# Mutating a minibinder against fluoroacetyl-CoA thioesterase

The target was a bacterial fluoroacetyl-CoA thioesterase. The site covered one face of a helix, the strands beside it and nearby loops, and the binder was a helical miniprotein of 94 residues.

Target sequence: MSVTVGSKGRAACVVNDQNTAAAVGSGLLPVFATPQMIALMENAAVDATQASLEEGQGTVGTRLDVSHDAATPVGMQVWAEAEVTAVDGRKLTFAVTAYDETGPIGKGTHERFIIQNDKFLAKAQGKKKGN

Starting binder: GPLKLTDEDYAELRRLRDELREAARRQNYLGIGGPNNRFYALLRRRLKGEFYLEAHARARALFQRFIDAFTATGDMAVVERFLASIAALLRDLQ

The two are predicted to dock like this:
């Protein structure tokens, strides 16, 4: 199976006291945190490609170039959509957009690499000398 | 059916269920994604080809419906209905 350009994914949450800028330390206000919007976009990108990967594979994020263009208060629903726009070997490129109940709140591009999960994790753990 | 689960698979399924419940109870929406993705990985190990694709699509449809309902209500009854639906799906695949 292989990842196809045009494949789409989605993830959703509600803004609450755990995912505001104030809560995560990315700002002072109780509005949806930019790093949380980015995490939601990554979750959507995983959803876009999970079915197409081979056994033992996953993806890891390598680049994000996004804007967060509107604030969302506590209590509102937010969601992200991701679409694969390019496949170049193991490199996957996505268009990502986030929304709240009133419309778009952020957008941009995201890159991920297909990896072998166990091998990738073992290499990262090897940096802890003696492992 | 084509799905054959080991004792280790059942233990993992229980861990994923418990992790998902806890993330949902805390309204940690992003935390729900981890156990859900690990569930798909389990299906990928045990089902091949078109059997995996069909099972993944069915599980994903249940998950997306669950997330829409849970984001709208915050009601843990929605979580339990989802988990029951996943259990029924697994029985159907076996």
């Amino acid at each position: 199976m292989s990842v196809t350009v045009g494949s789409k994914g989605r993830a959703a949450c509600v803004v609450n006291d755990q995912n505001t800028a104030a809560a995560v330390g990315s700002g002072l206000l109780p509005v949806f945190a930019t790093p949380q919007m980015i995490a939601l976009m990554e979750n959507a990108a995983v959803d876009a490609t999970q079915a197409s990967l081979e056994e033992g594979q996953g993806t890891v994020g390598t680049r994000l170039d996004v804007s967060h263009d509107a604030a969302t208060p506590v209590g509102m629903q937010v969601w992200a959509e991701a679409e694969v726009t390019a496949v170049d070997g193991r490199k996957l490129t996505f268009a990502v957009t986030a929304y709240d109940e009133t419309g778009p709140i952020g957008k941009g591009t995201h890159e991920r690499f297909i990896i072998q999960n166990d091998k990738f994790l073992a290499k990262a753990q090897g940096k802890k000398k003696g492992n | 059916g084509p799905l054959k689960l080991t004792d280790e698979d059942y233990a993992e399924l229980r861990r994923l269920r418990d992790e998902l419940r806890e993330a949902a109870r805390r309204q940690n929406y992003l935390g729900i994604g981890g156990p859900n993705n690990r569930f798909y990985a389990l299906l990928r190990r045990r089902l091949k080809g078109e059997f995996y694709l069909e099972a993944h699509a069915r599980a994903r449809a249940l998950f997306q419906r669950f997330i829409d309902a849970f984001t709208a209500t915050g009601d843990m009854a929605v979580v339990e209905r989802f988990l029951a639906s996943i259990a029924a799906l697994l029985r159907d695949l076996q």

Every verdict on binding here came from a prediction for the interface, and the structures were likewise computed rather than measured. Each candidate was made from, and compared with, the best design so far, called the baseline. All mutations were in the binder.

## 1. R60E

R60E was predicted to destabilize the complex severely. R60, on the binder's third helix, had rested against target D47 and formed a salt bridge with it. The mutant could not be docked reliably, plausibly because glutamate replaced an attractive charge pair with two neighboring acids.

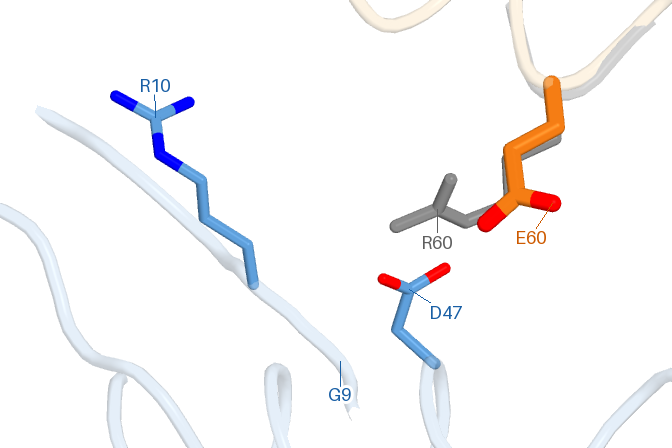
R60E laid onto the earlier pose near target G9, R10 and D47, with the old side chain gray, the new one orange and target residues blue. Only one of the repeated predictions is pictured each time, with dashes for its possible hydrogen bonds; the description keeps to bonds found in a majority of the models.

## 2. Y52W and H56I

With Y52W and H56I, the candidate ranked far lower. On the third helix, Y52 had touched target M1 and A51, while H56 lay against Q50 and A51. No dependable binding arrangement emerged. Tryptophan's bulk or isoleucine's branching may have fitted poorly, but their effects could not be separated.

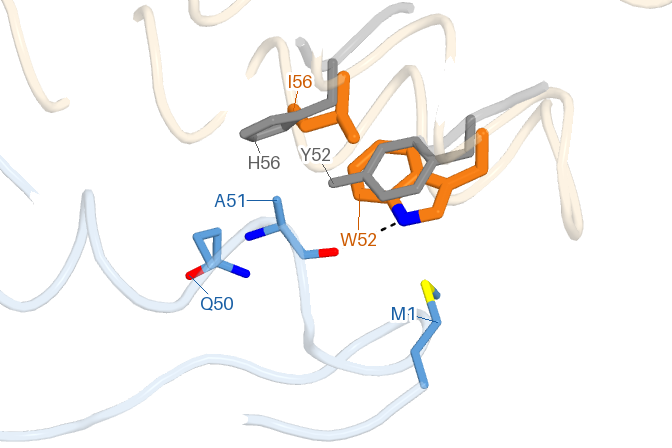
Y52W and H56I beside target M1, Q50 and A51.

## 3. R44K and D68A

R44K plus D68A was expected to give a much weaker binder. R44, on the second helix, had contacted target M1, E54 and E55, with a salt bridge to E54 and a hydrogen bond to the L53 backbone. The binder now sat differently, with K44 pairing with target D47 and hydrogen bonding to the backbones of K8 and D47. On the third helix, alanine gave up D68's salt bridge to target R10. Either lost anchor could have allowed the shift.

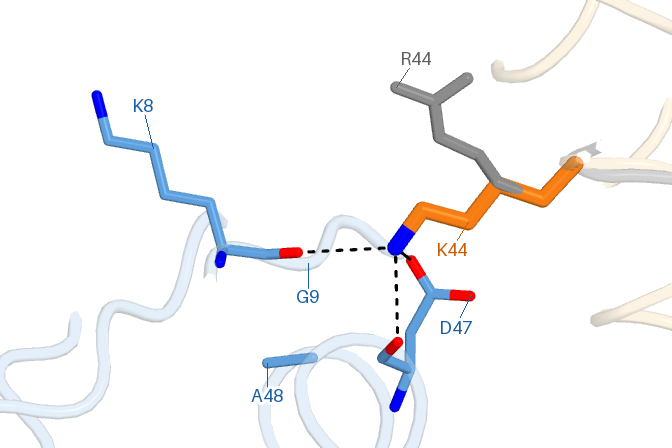
R44K near target K8, G9, D47 and A48, with the old binder laid onto the new pose.

## 4. Q64D

Q64D was predicted to be very harmful. Q64, on the third helix, had hydrogen bonded to target R10, including its backbone, and the mutant's placement was uncertain. An acid might seem a good partner for arginine, but aspartate is shorter than glutamine, lacks its donor group and may have been repelled by nearby target D47.

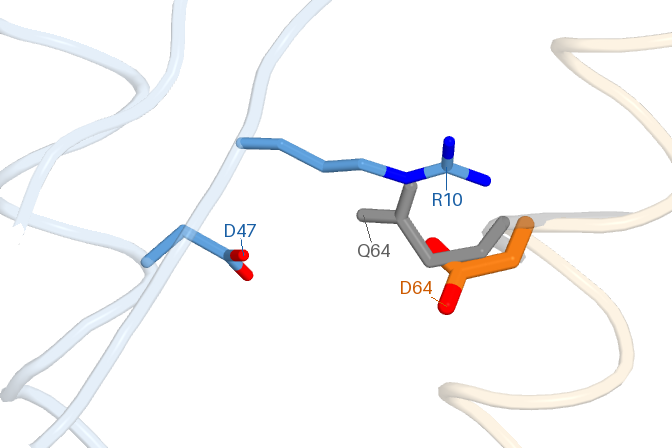
Q64D with target R10 and D47.

## 5. R26Y, R45N and R60N

The combination of R26Y, R45N and R60N ranked far worse. R26, on the first helix, had made a backbone hydrogen bond to target Q18, and R45, on the second, had leaned on E55. No trustworthy complex was modelled. Neutral N60 could not preserve the salt bridge to target D47, a plausible cause, although the other mutations may have contributed.

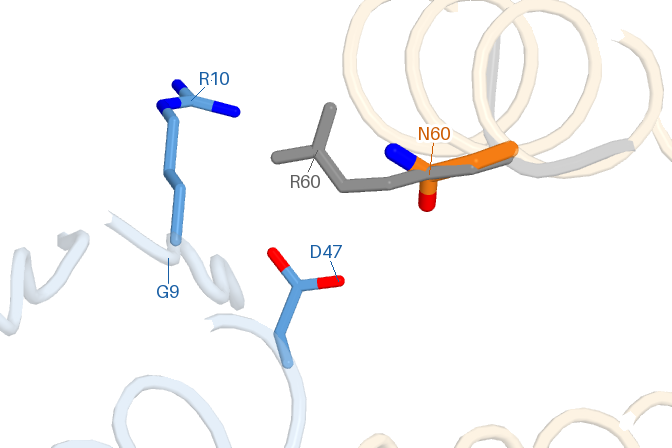
R60N laid onto the earlier pose near target G9, R10 and D47.

## 6. Y40W, R44M and D68Y

Together, Y40W, R44M and D68Y were predicted to destabilize the complex greatly. Y40, on the second helix, had rested on target Q50, while R44 and D68 had paired with target E54 and R10. The candidate had no convincing placement. It lost the charges behind both salt bridges and added aromatic bulk, so several explanations were possible.

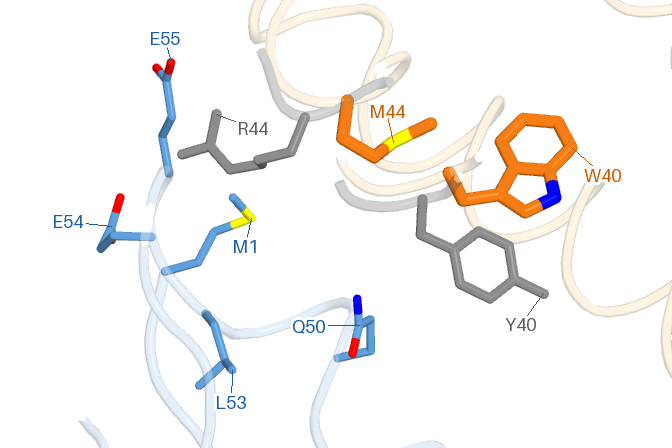
R44M and Y40W laid onto the earlier pose beside target M1, Q50, L53, E54 and E55.

## 7. Y29H, Q64E and I67Y

A much weaker binder was expected from Y29H, Q64E and I67Y. Y29, on the second helix, had covered target C13 and V14, and I67, on the third, had touched A12. The new interface could not be modelled with confidence. Reshaping these hydrophobic contacts may have hurt, as may another acid at position 64.

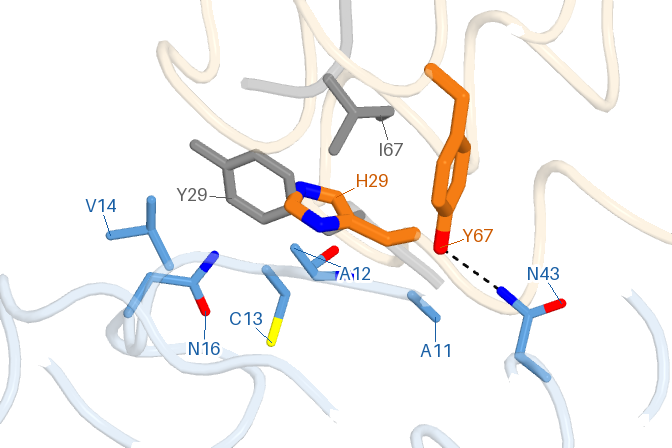
Y29H and I67Y near target A11, A12, C13, V14, N16 and N43.

## 8. G33N

G33N ranked higher and became the baseline. Glycine, on the second helix, had only grazed target N43, whereas asparagine settled against it. The modest polar side chain probably filled spare room beside a polar partner. As the only mutation, it could be credited with the gain.

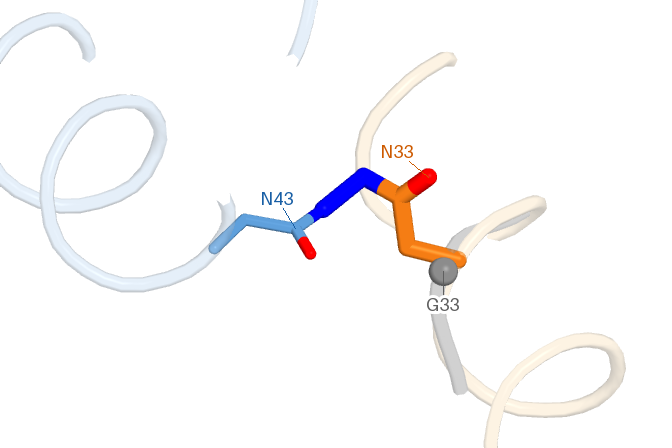
G33N next to target N43.

## 9. L53F and R60W

L53F with R60W ranked far below the new baseline. Binder L53, on the third helix, had touched target A51 in that baseline, and R60 had still paired with D47. No reliable arrangement was found. Losing the positive charge at 60 fitted the earlier pattern, though the larger rings could also have crowded the interface.

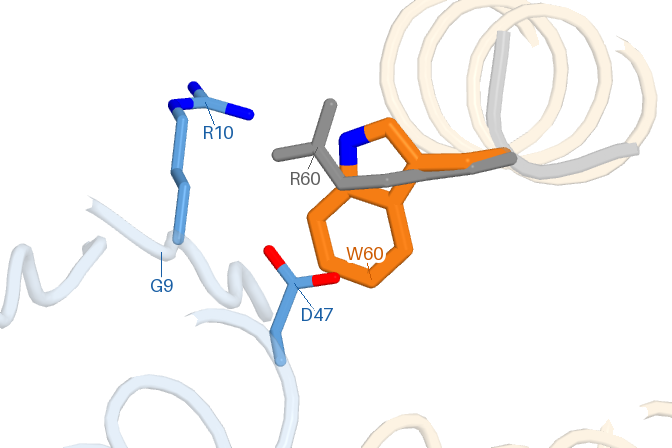
R60W laid onto the earlier pose near target G9, R10 and D47.

## 10. N33T and H56I

N33T and H56I were jointly predicted to be harmful. T33 stayed against target N43 and added a hydrogen bond to it, while I56 kept histidine's contact with A51 but lost Q50. Elsewhere, binder L30 reached N43, and Y52 and R60 gained hydrogen bonds to the backbones of A51 and D47, respectively, although R60 no longer nestled against D47. The extra hydrogen bonds may not have made up for the lost packing.

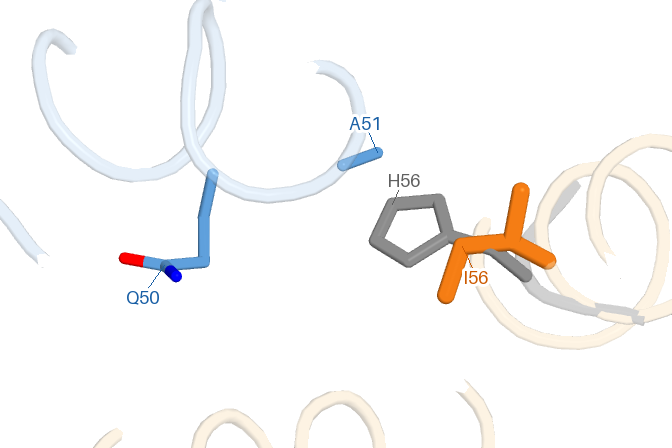
H56I beside target Q50 and A51.

## 11. E8A, Q64M and T71V

E8A, Q64M and T71V were together predicted to stabilize the complex, and all were carried forward. Position 8, on the first helix, had no lasting target contact before or after. Q64 had only brushed target R10 and D47 in this baseline, and methionine did the same.

On the third helix, V71 kept threonine's contacts with target A12, C13, V14 and Q77 but lost the hydrogen bond to Q77. Valine has a similar shape without the hydroxyl, which may have suited this largely nonpolar patch. Its contribution was not isolated.

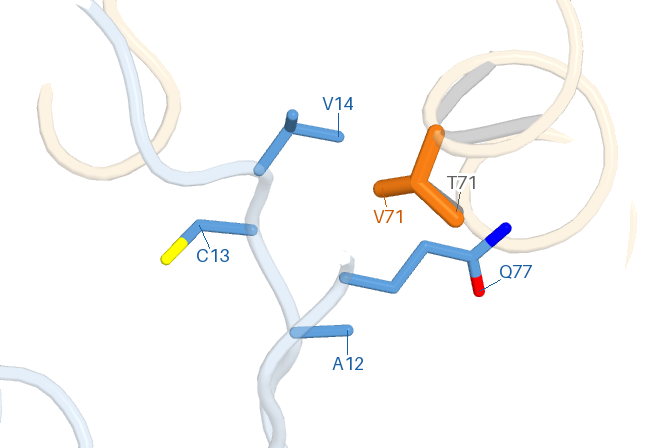
T71V with target A12, C13, V14 and Q77.

## 12. L53G and M64D

The candidate carrying L53G and M64D ranked much worse. Glycine lost leucine's contact with target M1, D64 made no lasting contact, and binder Y52 came away from target A51. Glycine may have loosened the helix as well as removing hydrophobic surface, and aspartate at 64 had already fared poorly alone.

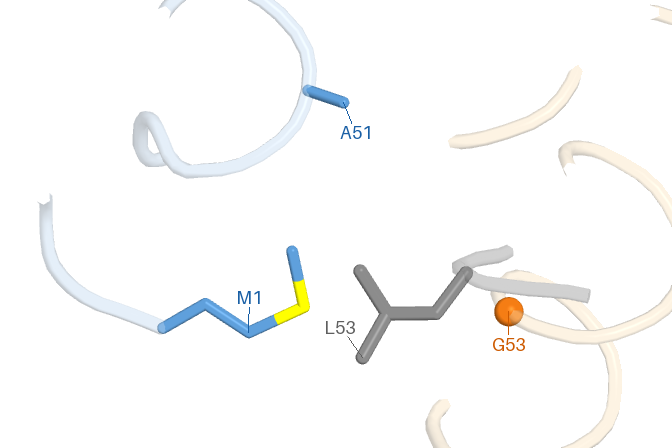
L53G near target M1 and A51.

## 13. H56L and A72I

H56L combined with A72I was expected to be a far weaker binder. L56 still touched target A51, and position 72, on the third helix, remained only marginally in contact with Q77. Binder V71 lost its contact with target A12, but that small change did not readily explain so large a drop.

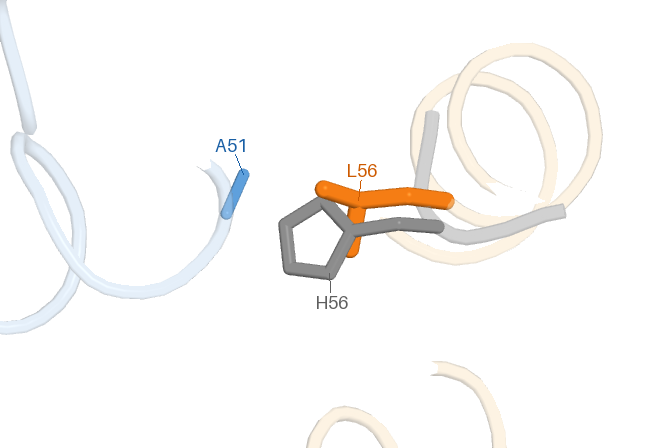
H56L next to target A51.

## 14. R60I

On its own, R60I was predicted to be highly harmful. Arginine's salt bridge to target D47 had persisted in the baseline, and without it the binder's position became uncertain. Isoleucine is uncharged, so repulsion could not be blamed. The positive charge and long reach of arginine themselves seemed to matter.

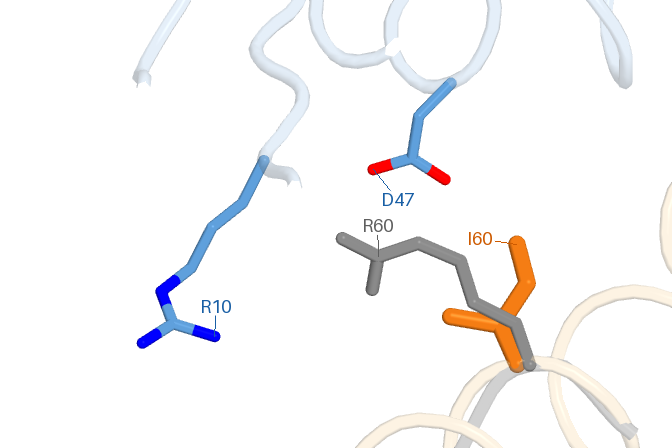
R60I laid onto the earlier pose beside target R10 and D47.

## 15. R26P and Y52E

R26P and Y52E sent the candidate far lower in the ranking. R26 had hydrogen bonded through its backbone to target Q18, and Y52 had covered A51. No credible complex resulted. Proline may have distorted the helix backbone, while glutamate offered a charge where a ring had met a nonpolar residue.

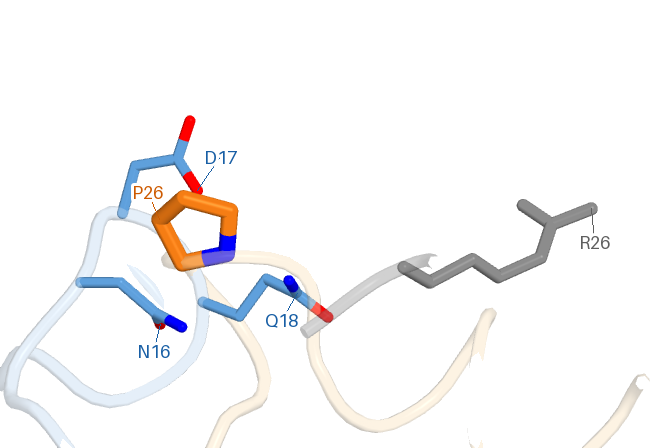
R26P laid onto the earlier pose near target N16, D17 and Q18.

## 16. F51D and Y52F

F51D and Y52F were predicted to be helpful as a pair, and both were kept. Position 51, on the third helix, had no persistent target contact with either side chain. F52 preserved the ring against target A51, suggesting that tyrosine's hydroxyl was dispensable, and binder N37 gained close contact with target Q50. Neither mutation was tested alone, and the contacts only partly explained the gain.

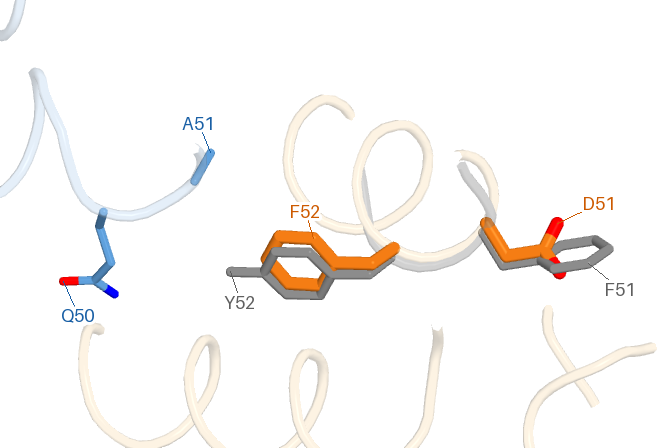
Y52F and F51D near target Q50 and A51.

## The final design and what the target wants

The best design was candidate 16, carrying E8A, G33N, F51D, Y52F, Q64M and T71V. It ranked far higher than the start, and its interface was predicted with confidence.

Final binder: GPLKLTDADYAELRRLRDELREAARRQNYLGINGPNNRFYALLRRRLKGEDFLEAHARARALFMRFIDAFVATGDMAVVERFLASIAALLRDLQ

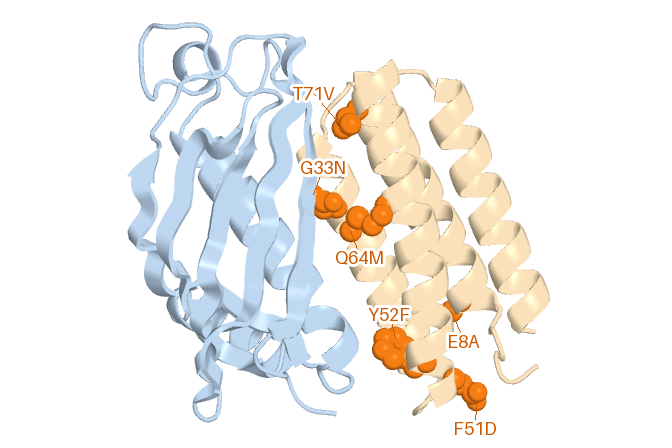
The final complex, with the target pale blue, the binder pale orange and side chains that differ from the start as orange spheres.

The predictions most clearly favored arginine at binder position 60, opposite target D47. They also supported keeping binder R44, R45 and K48 along the acidic E54 and E55 loop, and binder D68 opposite target R10. That evidence was weaker, since K48 was never mutated and the others changed only in combinations.

Nonpolar contacts carried much of the rest: binder Y29 and V71 on the target's A12 to V14 strand, L30 on A39 and L40, F52 on A51, and L53 on M1. Asparagine was favored over glycine at binder position 33, facing target N43. Binder N37 and Y40 held target Q50, while the backbones of R26 and Q27 bonded to target Q18 and N16.

The predictions argued against replacing R60 or putting an acid at 64, where neutral glutamine and methionine were both accommodated. More tentatively, they disfavored aliphatic replacements for H56, tryptophan or glutamate at 52, glycine or phenylalanine at 53, and proline or tyrosine at 26. Overall, they favored preserved charge pairs, with modest changes in size and polarity around them.